Biochemist: What is the starting design, and how does it sit?

The target is a DUF4143 domain-containing protein from Actinomycetes: MLESFVVQEAIRQTTWMDDPVSAGYWRTRDDIEVDLVLERHDGAVVAIEVKAGDHVKRTQLSPLVALRDRLGSSFVAGITFYTGATGYEVDDRIHVLPIERLWT

The starting design is a 72-residue minibinder: MSEAYKPTLKNALETAIEMVEGYLNQLEREREKAKKEGDEEEERDIEFNMMEMKAILSALRKALSEIEKLMQ

The predicted pose of the binder on its target:
């Protein structure tokens, strides 16, 4: 189990020990949190966030950067969906992507 | 978008899709368990989570499709 998974008891109870993917969220003692973190049995991690605005401030990506830095090579990607029109890589393995029709 | 960015993003999207699909399979099994146990509140909570994951999966698939078109 990755050390960066500081999981509140309720979240951990939704994961299956024998399944190929674990899901949860990540929160540090400094109130840094990521809404959805997926971990594959081989340790690969993808983090996903959804933001309501049409631009993403760099400070809104700090939780993903922190998670990437703690996990190193196990961190495959952080993806933030937003309502803007353009996809881009903000930092190494951290992407901001359009969320067309996600909530329709 | 740079030439190096498109292959990297494609790999990230493929991995994310696989993992969200796997998580949806787990949620489906949990929903069936909640249904058999008569836990209507848990079943409803799982269905809502599944709906959110399906929306994320749709967004990931669309992003992958767009990137694949740009890589031609």
């Amino acid at each position: 189990m990755l050390e960066s998974f500081v999981v509140q008891e309720a979240i951990r109870q939704t994961t299956w020990m024998d399944d190929p993917v674990s899901a949860g969220y990540w929160r540090t003692r400094d109130d840094i949190e990521v809404d959805l973190v997926l971990e594959r049995h081989d340790g690969a991690v993808v983090a996903i966030e959804v933001k309501a605005g049409d631009h993403v401030k760099r400070t809104q990506l700090s939780p993903l950067v922190a998670l990437r830095d703690r996990l190193g090579s196990s961190f495959v990607a952080g993806i933030t969906f937003y309502t803007g029109a353009t996809g881009y890589e903000v930092d190494d393995r951290i992407h901001v992507l359009p969320i067309e029709r996600l909530w329709t | 978008m740079s030439e190096a960015y498109k292959p990297t993003l494609k790999n990230a999207l493929e991995t994310a899709i696989e993992m969200v699909e796997g998580y949806l399979n787990q949620l489906e099994r949990e929903r069936e368990k909640a249904k058999k146990e008569g836990d209507e509140e848990e079943e409803r909570d799982i269905e809502f989570n599944m709906m959110e994951m399906k929306a994320i999966l749709s967004a990931l698939r669309k992003a992958l499709s767009e990137i694949e078109k740009l890589m031609q």

Structural biologist: Two binder helices lie against a largely hydrophobic surface of target strands. On the first, Met19 contacts the target's Val21, Leu38 and Val46, while Glu18 and Arg29 form salt bridges. On the second, Ile56 meets the target's Ile48, and Ala59 and Leu60 meet its Phe81. All structures and effects here come from computation, not experiment.

Biochemist: What does E18R do to the binder?

Structural biologist: Predicted affinity decreases. Glu18 pairs with the target's Arg40, whereas arginine finds no steady partner. Losing that charge pairing probably outweighs the contacts gained elsewhere.

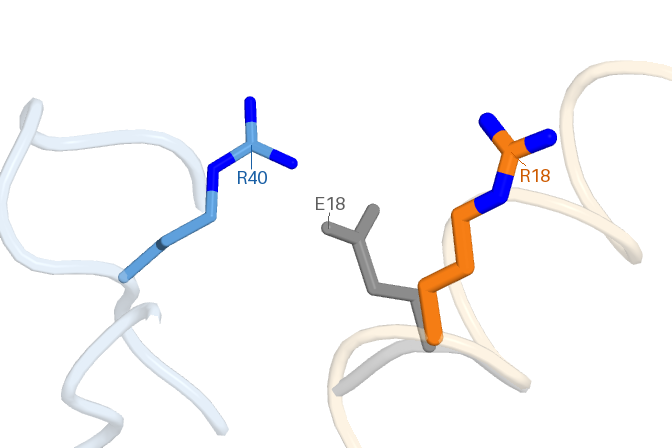
E18R near target Arg40, with the old side chain gray, the new one orange and target residues blue. Here and below, any dashes link polar atoms that lie close in one sampled model; the text counts only contacts that most of the models share.

Biochemist: And L60F, on the second helix?

Structural biologist: The predicted effect is strongly negative. Leucine touches the target's Phe81, and phenylalanine also reaches Ile48 and Ile79. Added contact doesn't explain a loss, though the rigid ring may fit poorly.

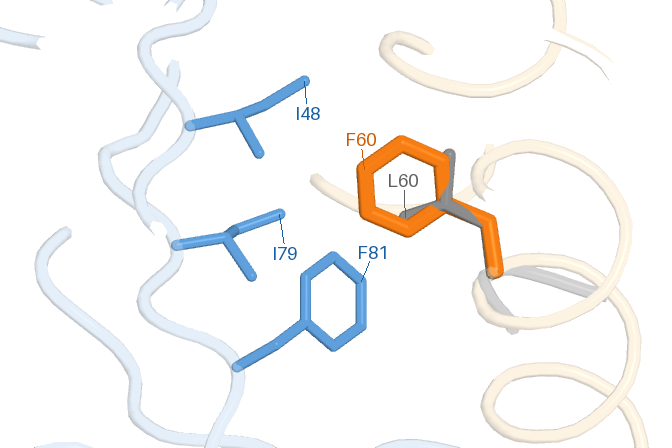
L60F with target Ile48, Ile79 and Phe81.

Biochemist: How does R29M fare?

Structural biologist: Predicted affinity is about the same. The salt bridge to the target's Asp19 disappears with nothing replacing it, so it seems dispensable.

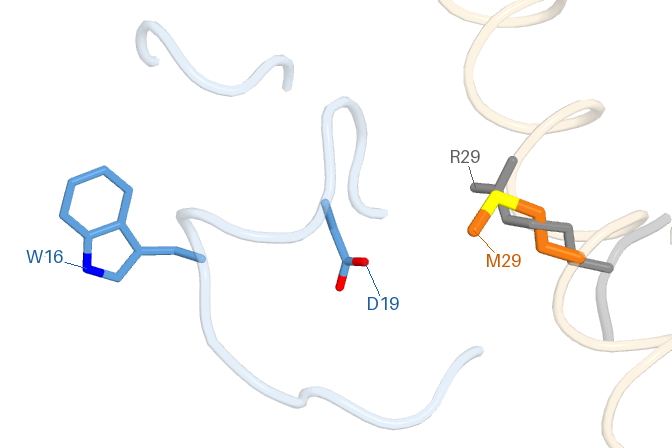
R29M with target Trp16 and Asp19.

Biochemist: What about M1L, L13F and A59L together?

Structural biologist: Predicted affinity decreases sharply. Binder position 1 makes no steady contact either way. Phe13 presses on the target's Ile79 and Leu97, which leucine only grazes, and Leu59 adds Ile99. But the binder shifts, and its Tyr5 and Leu9 lose contacts. No single substitution can be blamed.

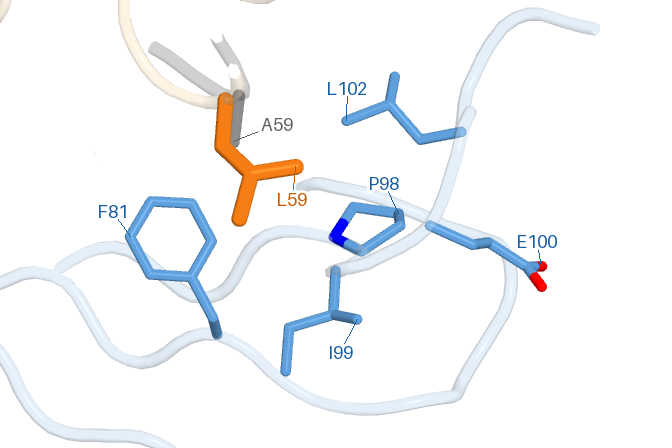
A59L with target Phe81, Pro98, Ile99, Glu100 and Leu102.

Biochemist: What happens with G22T, on the first helix?

Structural biologist: Predicted affinity increases. Glycine scarcely reaches the target's Val21, while threonine rests against both Pro20 and Val21, plausibly filling a gap. This becomes the best design so far.

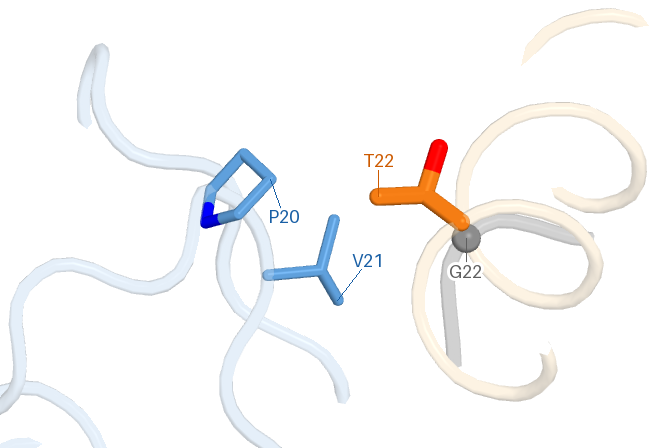
G22T with target Pro20 and Val21.

Biochemist: And I46V on that background?

Structural biologist: The predicted effect is neutral. Neither side chain at this second-helix position steadily touches the target, so isoleucine stays.

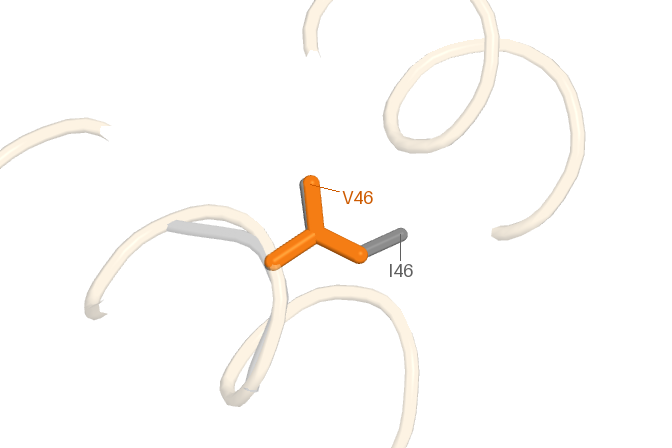
I46V, with the old binder laid onto the new pose and no target residue close enough to draw.

Biochemist: What does I56A do?

Structural biologist: It has a large negative predicted effect. Isoleucine nestles against the target's Ile48, and alanine falls short, probably leaving a hole in the hydrophobic interface.

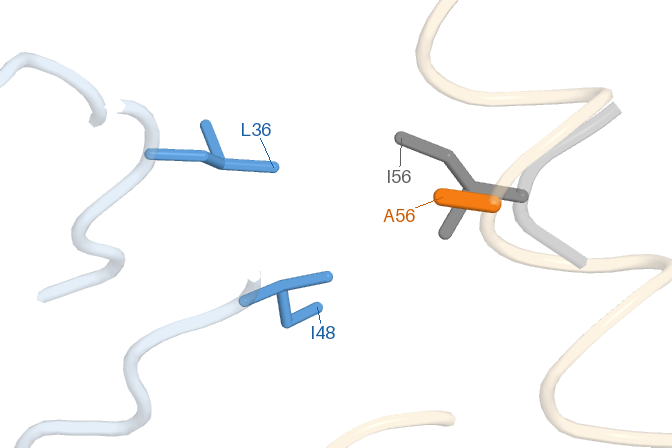
I56A with target Leu36 and Ile48.

Biochemist: What about Y5S, Q26I and A59W together?

Structural biologist: The predicted effect is positive, making this the best design so far. Ser5 gives up most of tyrosine's contact with the target's Tyr88, Glu89 and His95. Ile26 still touches the target's Asp19 and Pro20 but lacks glutamine's hydrogen bond to the Val21 backbone. Trp59 extends beyond the target's Phe81 and Ile99 to Val50 and Glu100. The binder also shifts, and its Ser58 hydrogen-bonds to Glu100. This step alone can't apportion credit.

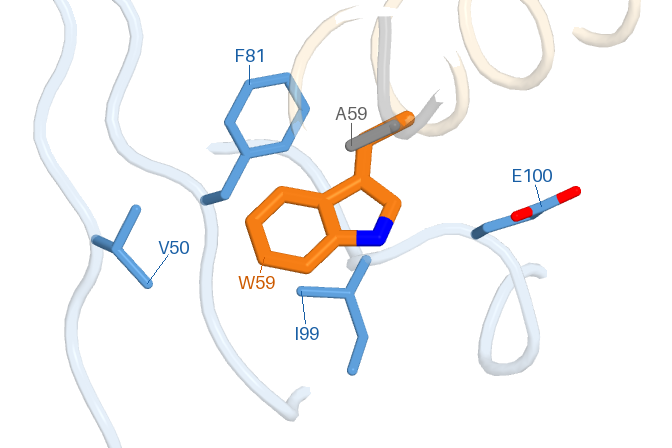
A59W with target Val50, Phe81, Ile99 and Glu100.

Biochemist: What if I26Q restores the glutamine?

Structural biologist: Predicted affinity hardly moves. The packing against the target's Asp19 and Pro20 goes, as does the binder's Arg29 salt bridge. Ile26 stays, but seems unlikely to explain the gain.

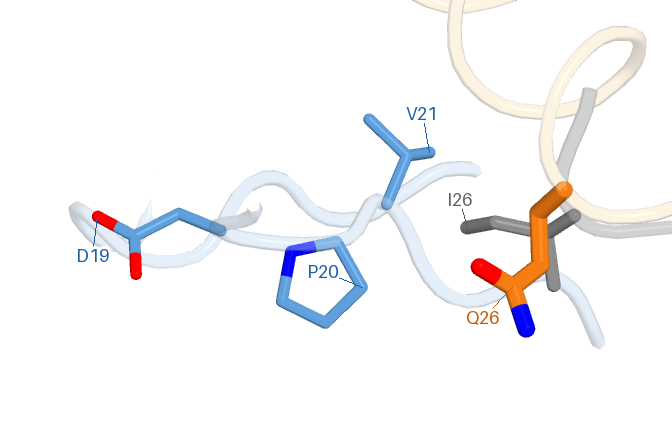
I26Q with target Asp19, Pro20 and Val21.

Biochemist: And if S5Y restores the tyrosine?

Structural biologist: The predicted effect is neutral again. Tyrosine regains the target's Tyr88, Glu89 and His95, with a hydrogen bond to the Glu89 backbone, yet these apparently add little. Ser5 stays, and by elimination Trp59 looks responsible for the gain.

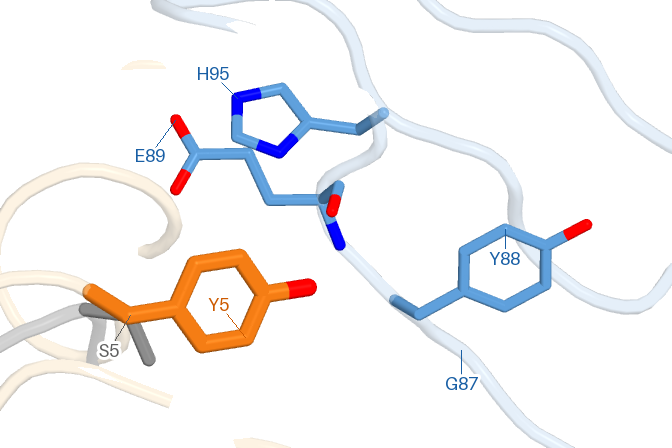
S5Y with target Gly87, Tyr88, Glu89 and His95.

Biochemist: What does A63S do?

Structural biologist: It leaves predicted affinity essentially unchanged. Both small side chains lie against the target's Trp103, so the hydroxyl seems tolerated. Alanine is kept.

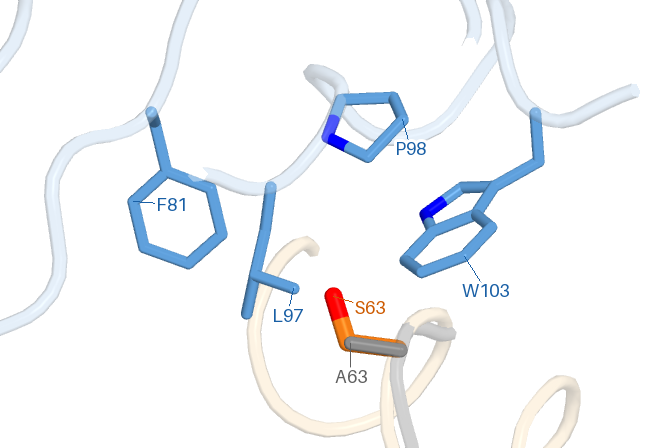
A63S with target Phe81, Leu97, Pro98 and Trp103.

Biochemist: How about combining I26W, W59V and A63F?

Structural biologist: Predicted affinity decreases greatly. Trp26 trades packing for a hydrogen bond to the target's Asp19. Val59 keeps the target's Phe81 but exchanges Val50, Ile99 and Glu100 for Leu102 and Trp103, while Phe63 leaves Trp103 for Phe81, Leu97 and Pro98. The binder shifts and loses its Ser58 hydrogen bond. Moving bulk along the helix may unseat it, but the substitutions aren't separated.

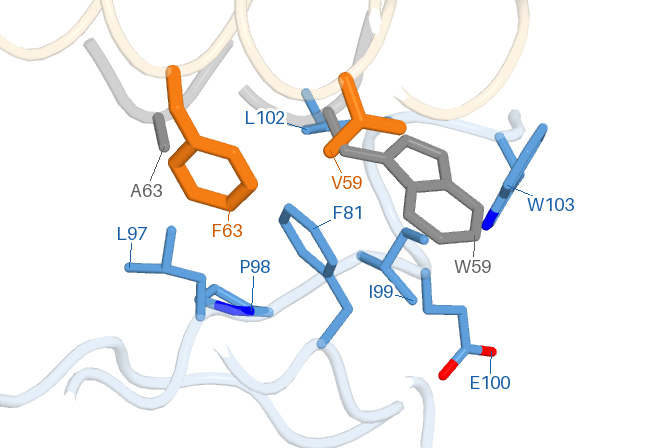
W59V and A63F with target Phe81, Leu97, Pro98, Ile99, Glu100, Leu102 and Trp103.

Biochemist: What comes of E52F, on the second helix?

Structural biologist: Predicted affinity increases. Glutamate has no steady partner, whereas phenylalanine covers the target's Val50, probably extending the hydrophobic patch that the binder's Trp59 touches. This is now the best design so far.

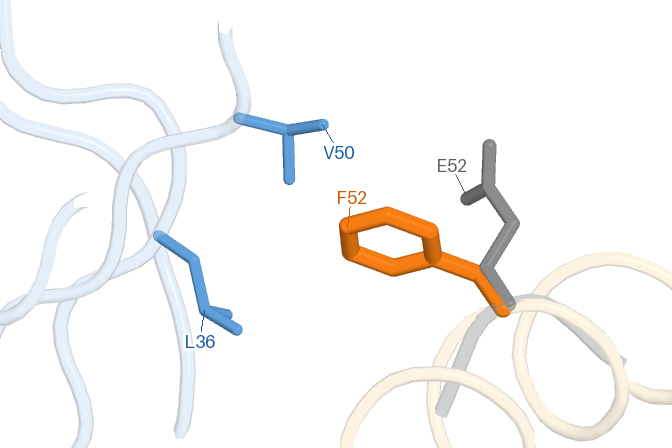
E52F with target Leu36 and Val50.

Biochemist: And W59A by itself?

Structural biologist: The predicted effect is negative. Alanine retains only the target's Phe81. The binder's Phe52 also lets go of Val50, and its Lys62 and Ala63 leave Trp103. This suggests that tryptophan both covers the surface and positions its neighbours.

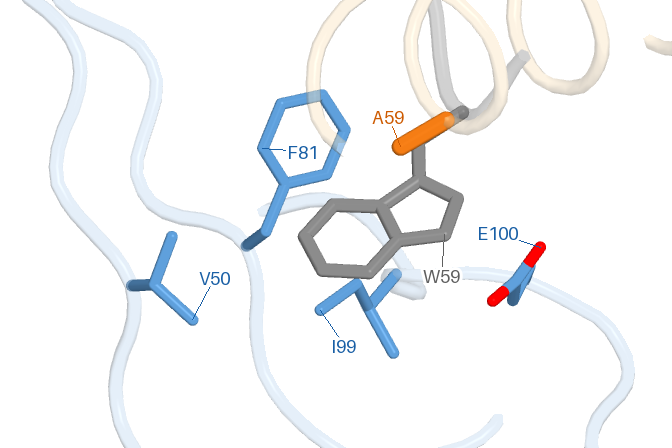
W59A with target Val50, Phe81, Ile99 and Glu100.

Biochemist: What does I26Q do with Phe52 present?

Structural biologist: There is little change in predicted affinity. Glutamine loses the target's Pro20 but touches Asp19 and hydrogen-bonds to the Val21 backbone. Either residue seems to serve, and isoleucine remains.

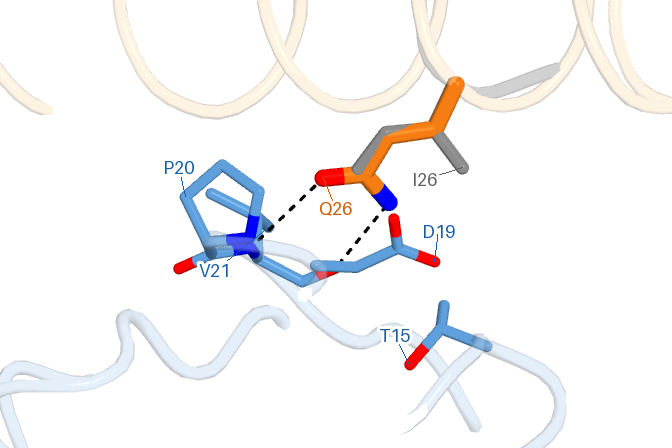
I26Q with target Thr15, Asp19, Pro20 and Val21.

Biochemist: What about Y23K?

Structural biologist: Predicted affinity decreases. Lysine keeps tyrosine's contact with the target's Ala23 and forms a salt bridge with Asp19. However, the binder's Arg29 loses that partner, its Glu30 comes near the like-charged Asp19, and its Phe52 moves from Val50 to Leu36. These rearrangements may cost more than the new bridge provides.

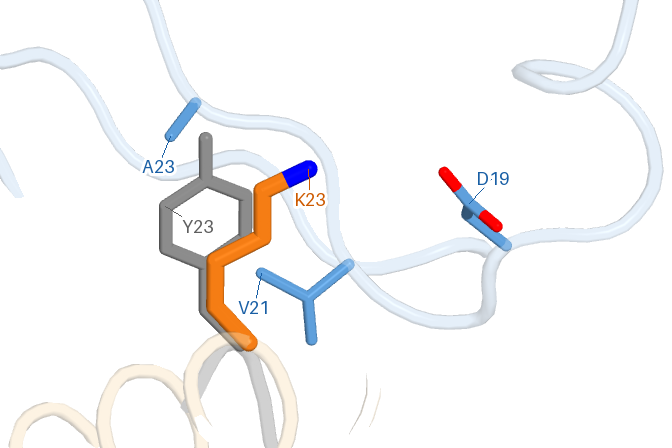
Y23K with target Asp19, Val21 and Ala23.

Biochemist: And E66I?

Structural biologist: The predicted effect is negative. Glutamate lies against the target's Trp103, and the shorter, branched isoleucine loses that contact, so reach may matter more than hydrophobicity here. The binder's Arg29 bridge also goes, though it seemed dispensable earlier.

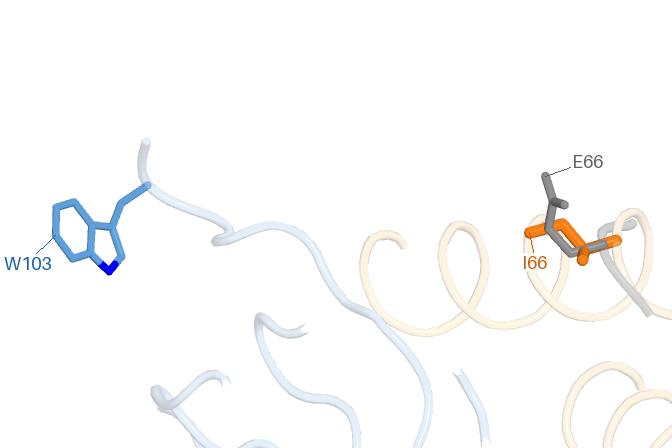
E66I with target Trp103.

Biochemist: Which design is best overall?

Structural biologist: The one carrying Y5S, G22T, Q26I, E52F and A59W. Its predicted affinity is far higher than the starting design's, and its interface is modelled with confidence.

Its sequence is: MSEASKPTLKNALETAIEMVETYLNILEREREKAKKEGDEEEERDIEFNMMFMKAILSWLRKALSEIEKLMQ

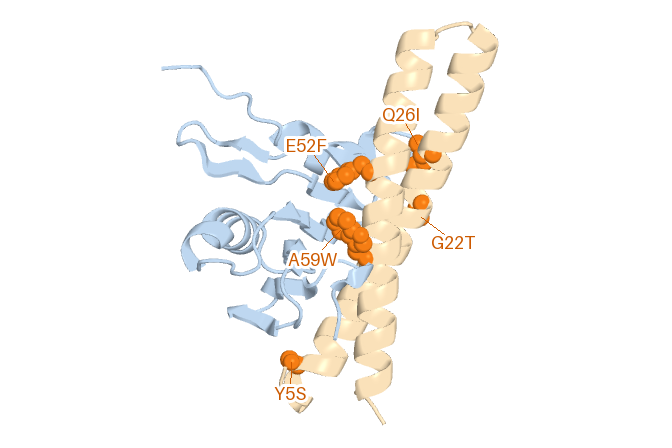
The final complex, with the target pale blue, the binder pale orange and side chains that differ from the start as orange spheres.

Biochemist: So what does this target want from a binder?

Structural biologist: The predictions favor well-fitted hydrophobic coverage from the second helix: Phe52 on the target's Val50, Ile56 on Ile48, Trp59 across Val50, Phe81, Ile99 and Glu100, and Leu60 on Phe81. They also favor keeping Glu66 against the target's Trp103.

On the first helix, they favor an acid at 18 facing the target's Arg40, threonine at 22 against Pro20 and Val21, and tyrosine at 23. The binder's Met19 makes broad contact, but is never varied. Binder positions 5, 26, 29, 46 and 63 each tolerate the single replacement tried.

The predictions argue against shrinking 56 or 59 to alanine, phenylalanine at 60, a positive charge at 18 or 23, and isoleucine at 66. Extra contacts alone do not reliably raise predicted affinity, so bulk is favored only where the surface seems to have room for it.